Designing a nanobody against an anti-anti-sigma factor

The target is an anti-anti-sigma factor from Streptosporangiales, possibly a single domain of it.

Target sequence: MTLLSIAIHPFHGFCLVRLAGDLAGDTREPWARTVDGDLLGSGRSRIVVDAARLGFCDLSGLRALMASQRRAEGMGGALRLIGVQGALARLIVVAQVVDQFPPYSGLAHASSWPRPP

Starting nanobody, numbered sequentially along the chain: QVQLVEYGGGSVQAGGYLRLSCVASGSVSSILIVGWYRQAPGKERELVASIHREIGPDYADSVKGRFTISRDNAKNTVYLQMNSLKPEDTAVYYCAAETAYRVGYDYWGQGTQVTVSS

All structures and binding effects here are predicted by computer rather than measured.

In the nanobody's CDR1, Ile33 rests against the target's His9. Does I33F make the nanobody a weaker binder? Prediction: yes, far weaker. The model finds no reliable docking arrangement, so there are no new contacts to inspect. An aromatic ring may fit poorly in the space that suits isoleucine.

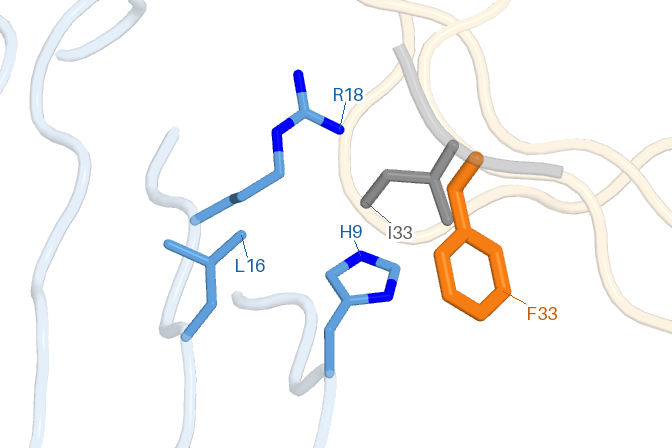
I33F beside the target's His9, Leu16 and Arg18, with the old side chain gray, the new one orange and target residues blue. Dashes in these pictures mark polar contacts in a single prediction; the text follows the consensus of the predictions, so the two can differ.

In CDR3, the backbone of Ala100 hydrogen-bonds to the target's Arg18, and Tyr105 lies against the target's His9. Do A100E and Y105F together affect binding? Prediction: they seem to, and binding improves. Both contacts persist. Glutamate may complement the positive charge of Arg18, and the ring at 105 seems able to work without its hydroxyl, but neither substitution can be credited alone. This mutant becomes the parent sequence.

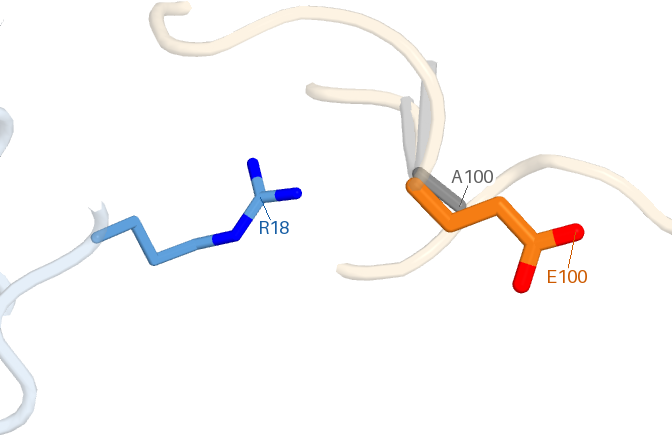
A100E near the target's Arg18.

Ile55 in CDR2 nestles among the target's Phe11, Phe14, Leu107 and Ala108. Does I55R leave binding intact? Prediction: no, it impairs binding severely. No trustworthy complex emerges. This patch is nonpolar, and burying arginine's charge in it would probably be costly.

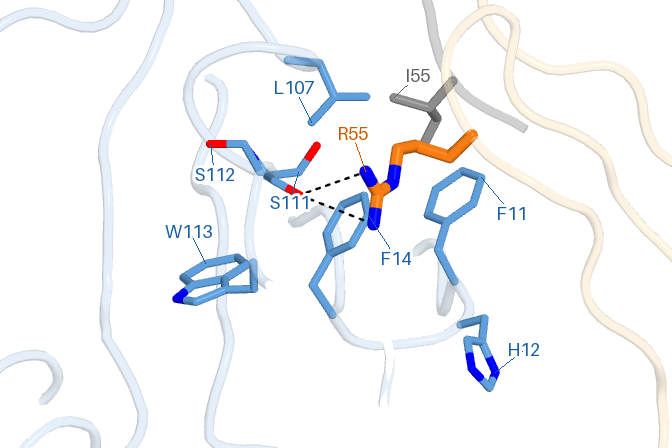
I55R among target residues including Phe11, Phe14 and Leu107.

Thr99 in CDR3 hydrogen-bonds through its backbone to the target's Arg18. Is the T99S mutant a downgrade from the parent sequence? Prediction: no, essentially a lateral move. Serine keeps the bond, suggesting that threonine's extra methyl group contributes little. The parent sequence retains Thr99.

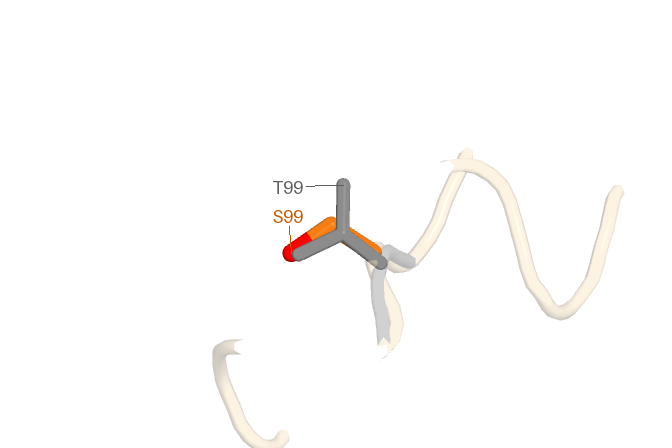
T99S, with no target residue close enough to draw.

Ile33 touches the target's His9, while the backbone of Arg102 in CDR3 bonds to the target's Arg18. Does combining I33T with R102M weaken binding? Prediction: yes, greatly. The model cannot place this mutant with any certainty. Threonine is smaller and more polar than isoleucine, and methionine removes a charge, so either could be responsible.

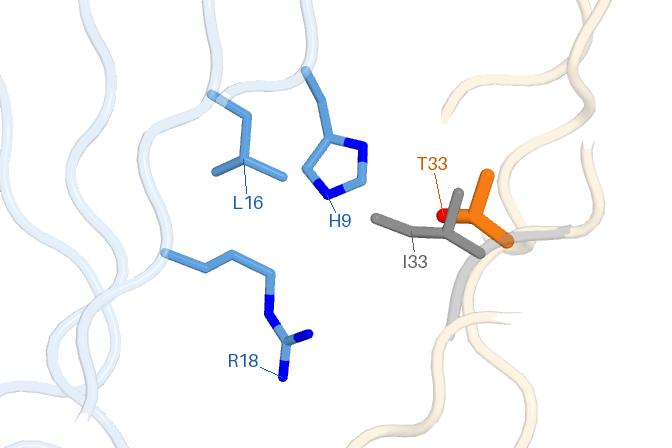
I33T beside the target's His9, Leu16 and Arg18.

Gly104 in CDR3 only grazes the target's Ala7. Does G104A affect binding? Prediction: it seems to, and binding weakens sharply. Alanine makes no consistent contact with the target, and the contacts do not explain so large a loss. Glycine may permit a backbone shape that the loop prefers.

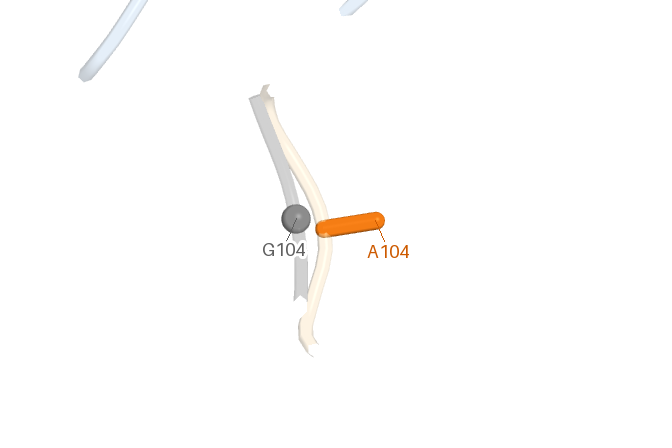
G104A, with no target residue within drawing distance.

Return to Thr99 and its backbone bond to the target's Arg18. Does T99E leave binding intact? Prediction: no, it impairs binding. That bond survives and the nanobody's Val103 gains contact with the target's Arg53, but its Glu54 loses a hydrogen bond to the backbone of the target's Ala108. Since serine is tolerated, a longer, charged side chain beside Glu98 and Glu100 may unsettle the loop.

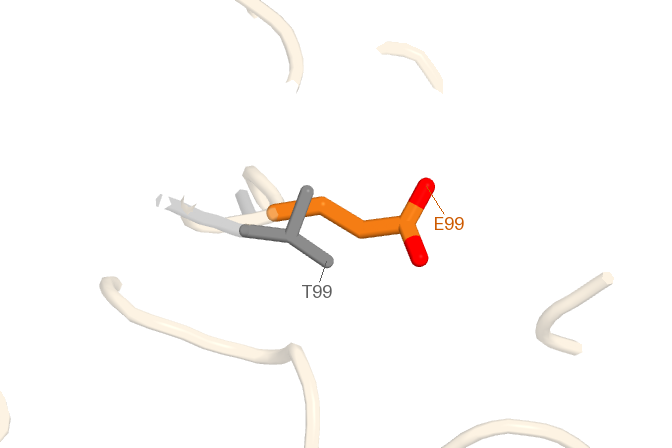
T99E, shown without target residues because none is near enough.

Leu32 in CDR1 leans on the target's Arg18, and Gly56 in CDR2 brushes the target's Phe11. Is the mutant with L32I and G56D a step down? Prediction: no, it is about level. Ile32 preserves the contact with Arg18, and Asp56 forms a salt bridge with the target's Arg115. Water may offset the benefit of that charge pair, or the substitutions may cancel. Neither is carried forward.

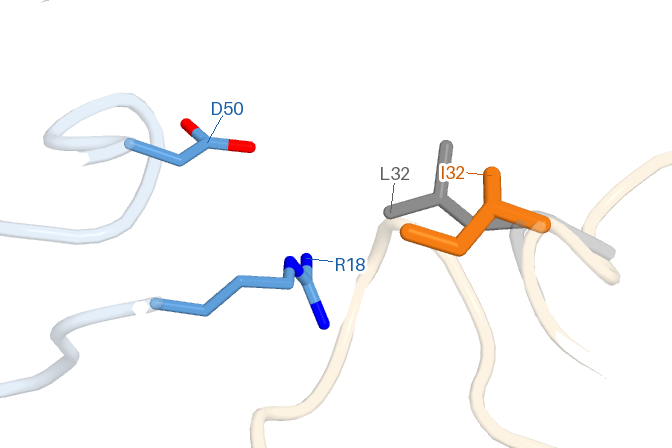
L32I beside the target's Arg18 and Asp50.

In CDR2, Ser50 scarcely reaches the target's Pro10 and Phe11, and Gly56 just skims the same Phe11. Do S50N and G56A make a weaker binder? Prediction: not weaker; stronger, in fact. Asn50 hydrogen-bonds to the backbone of Pro10 and sits against Phe11, while Ala56 remains marginal. The nanobody's framework residue Leu47 now meets Pro10, and its Asp58 trades packing against Pro10 for packing against the target's His12. Asparagine's longer reach and amide group offer a plausible explanation, though Ala56 could also contribute. Both substitutions enter the parent sequence.

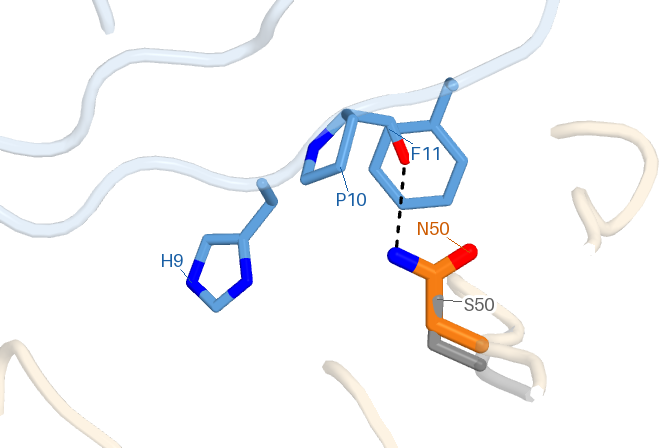
S50N beside the target's His9, Pro10 and Phe11.

Arg102 holds the target's Arg18 through a backbone hydrogen bond. Does R102F affect binding? Prediction: apparently so, and binding weakens. Phe102 keeps the bond, so the contacts do not account for the decline. The position may be exposed to water, which would suit arginine better than a nonpolar side chain.

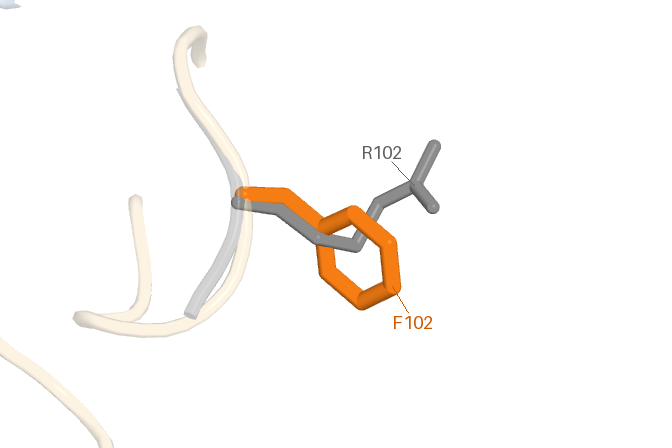
R102F, with no target residue close enough to show.

Consider Ile33 again, set against the target's His9. Does I33N leave binding intact? Prediction: no, it impairs binding badly. Asn33 makes only glancing contact with His9. In CDR3, Arg102 loses its backbone bond to the target's Arg18, and Val103 slips off the target's Ser5. With both phenylalanine and asparagine faring poorly, the site seems to need isoleucine's shape as well as its nonpolar character.

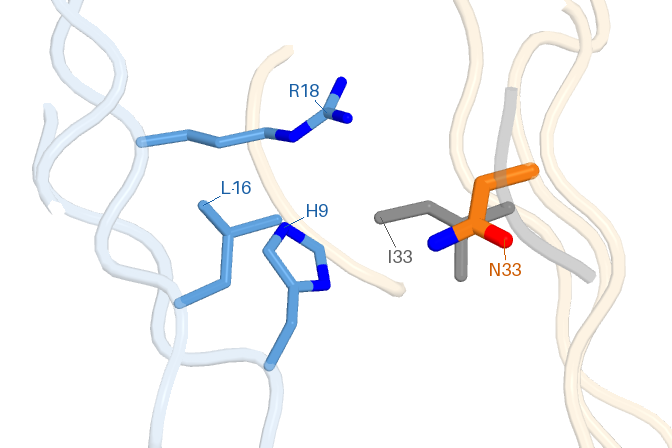
I33N beside the target's His9, Leu16 and Arg18.

Ile33 contacts the target's His9, while Glu54 in CDR2 lies along the target's Leu107 and hydrogen-bonds to the target backbone at Leu107 and Ala108. Is pairing I33S with E54I a downgrade? Prediction: yes, a large one. The model settles on no dependable binding mode. Serine gives up most of isoleucine's nonpolar surface, and an isoleucine side chain cannot make glutamate's hydrogen bonds. Both losses may matter.

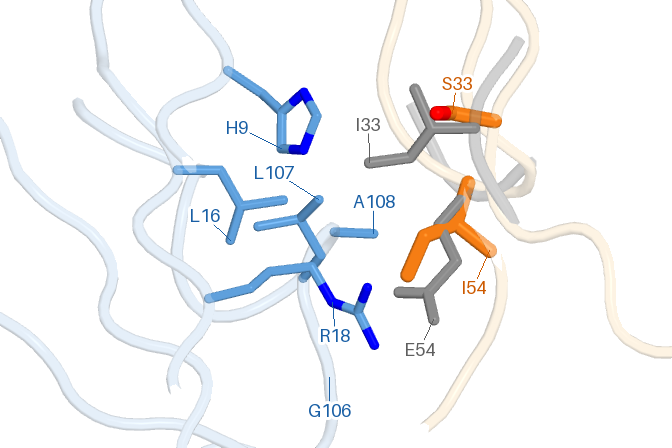
E54I and I33S overlaid on the parent sequence's pose, near target residues including His9, Arg18, Leu107 and Ala108.

Glu54 bonds to the target backbone at Leu107 and Ala108, and the backbone of Arg102 bonds to the target's Arg18. Does E54I with R102V make a weaker binder? Prediction: yes, much weaker. Ile54 hardly reaches Ala108, and Val102 hardly reaches Arg18. The nanobody's Ile55 also lets go of Ala108, although its Ile33 picks up the target's Phe11. Losing polar anchors in both loops probably explains the drop, but the share of each is unknown.

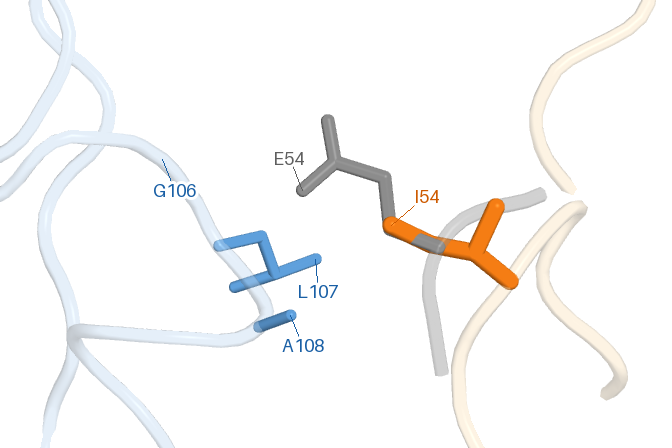
E54I beside the target's Gly106, Leu107 and Ala108.

Asp58 in CDR2 rests on the target's Phe11 and His12, and the backbone of Glu100 bonds to the target's Arg18. Do D58Y and E100G affect binding? Prediction: they seem to, and binding weakens. Tyr58 contacts the target's Pro10 and Phe11 but leaves His12, while Gly100 keeps the backbone bond. The bulky ring may fit awkwardly, or glycine may loosen CDR3 and remove a useful charge.

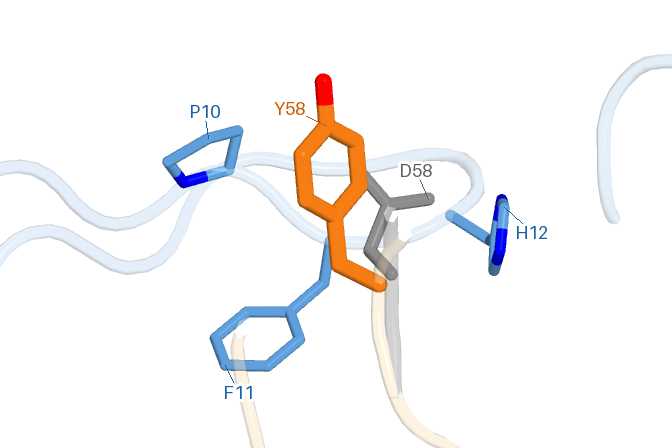
D58Y beside the target's Pro10, Phe11 and His12.

Take Asp58 by itself, still against the target's Phe11 and His12. Does D58P leave binding intact? Prediction: yes, and it improves it. Pro58 has no persistent target contact. The nanobody's Glu54 and Ile55 both lose their hold on the target's Ala108, and its Glu98 stops packing against the target's His9, though their hydrogen bond remains. The contacts therefore do not explain the gain. Proline may stiffen CDR2 in a helpful shape. D58P joins the parent sequence.

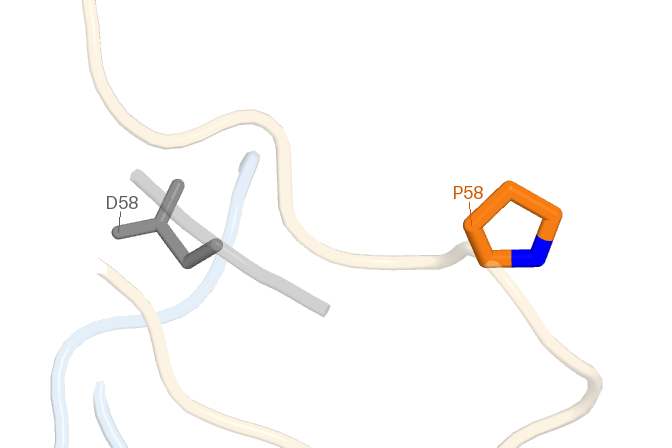
D58P, with the previous nanobody overlaid on the new pose and no target residue near enough to draw.

Ile55 now sits among the target's Phe11, Phe14 and Leu107, and Gly104 lightly touches the target's Ala7. Should the mutant with I55M and G104R be considered a downgrade? Prediction: yes, a downgrade. Met55 keeps both phenylalanines but loses Leu107, Arg104 finds no lasting partner, and the nanobody's Glu54 gains contact with the target's Gly106. Methionine may fill the patch less well, or the loop may miss its glycine. The loss is milder than with G104A, so bulk at 104 is unlikely to be the whole story.

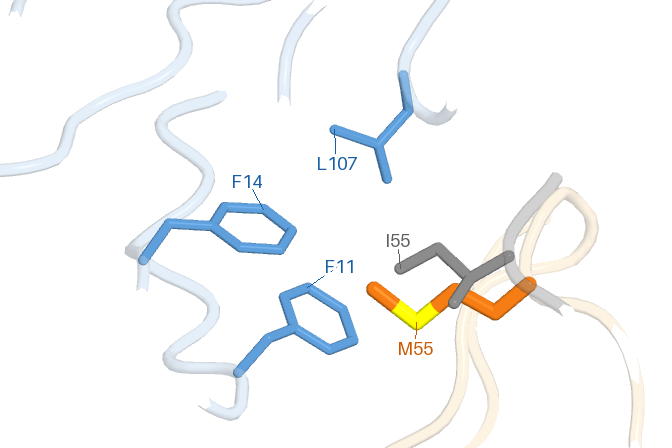
I55M beside the target's Phe11, Phe14 and Leu107.

The best design carries S50N, G56A, D58P, A100E and Y105F, and it is predicted to bind far better than the starting nanobody, with a confidently modelled interface.

Final sequence: QVQLVEYGGGSVQAGGYLRLSCVASGSVSSILIVGWYRQAPGKERELVANIHREIAPPYADSVKGRFTISRDNAKNTVYLQMNSLKPEDTAVYYCAAETEYRVGFDYWGQGTQVTVSS

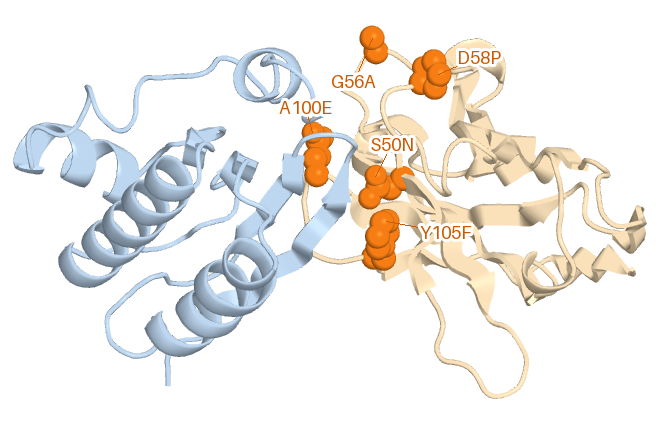
The whole final complex, with the target pale blue, the nanobody pale orange and side chains that differ from the start as orange spheres.

What, then, does this target want? At its His9, the predictions favor a branched, nonpolar Ile33, supported by an aromatic ring at nanobody position 105. Around the target's Phe11, Phe14 and Leu107, they favor nonpolar packing from Ile55, with His52 and Tyr59 alongside. Exposed target backbone appears to suit polar partners, with Asn50 bonding to the target's Pro10 and Glu54 to its Leu107. Proline is favored at nanobody position 58, even without a direct contact.

The target's Arg18 is the other modelled anchor. It forms a salt bridge with the nanobody's Glu98 and hydrogen bonds with the CDR3 backbone at 99, 100 and 102, while Leu32 and Val103 press against it. Here the predictions favor threonine or serine at 99, arginine at 102, glycine at 104 and, with less certainty, glutamate at 100. They argue against aromatic or polar replacements for Ile33, arginine at 55, glutamate at 99, and nonpolar replacements for Glu54 or Arg102, although Glu54 is only ever changed alongside another residue.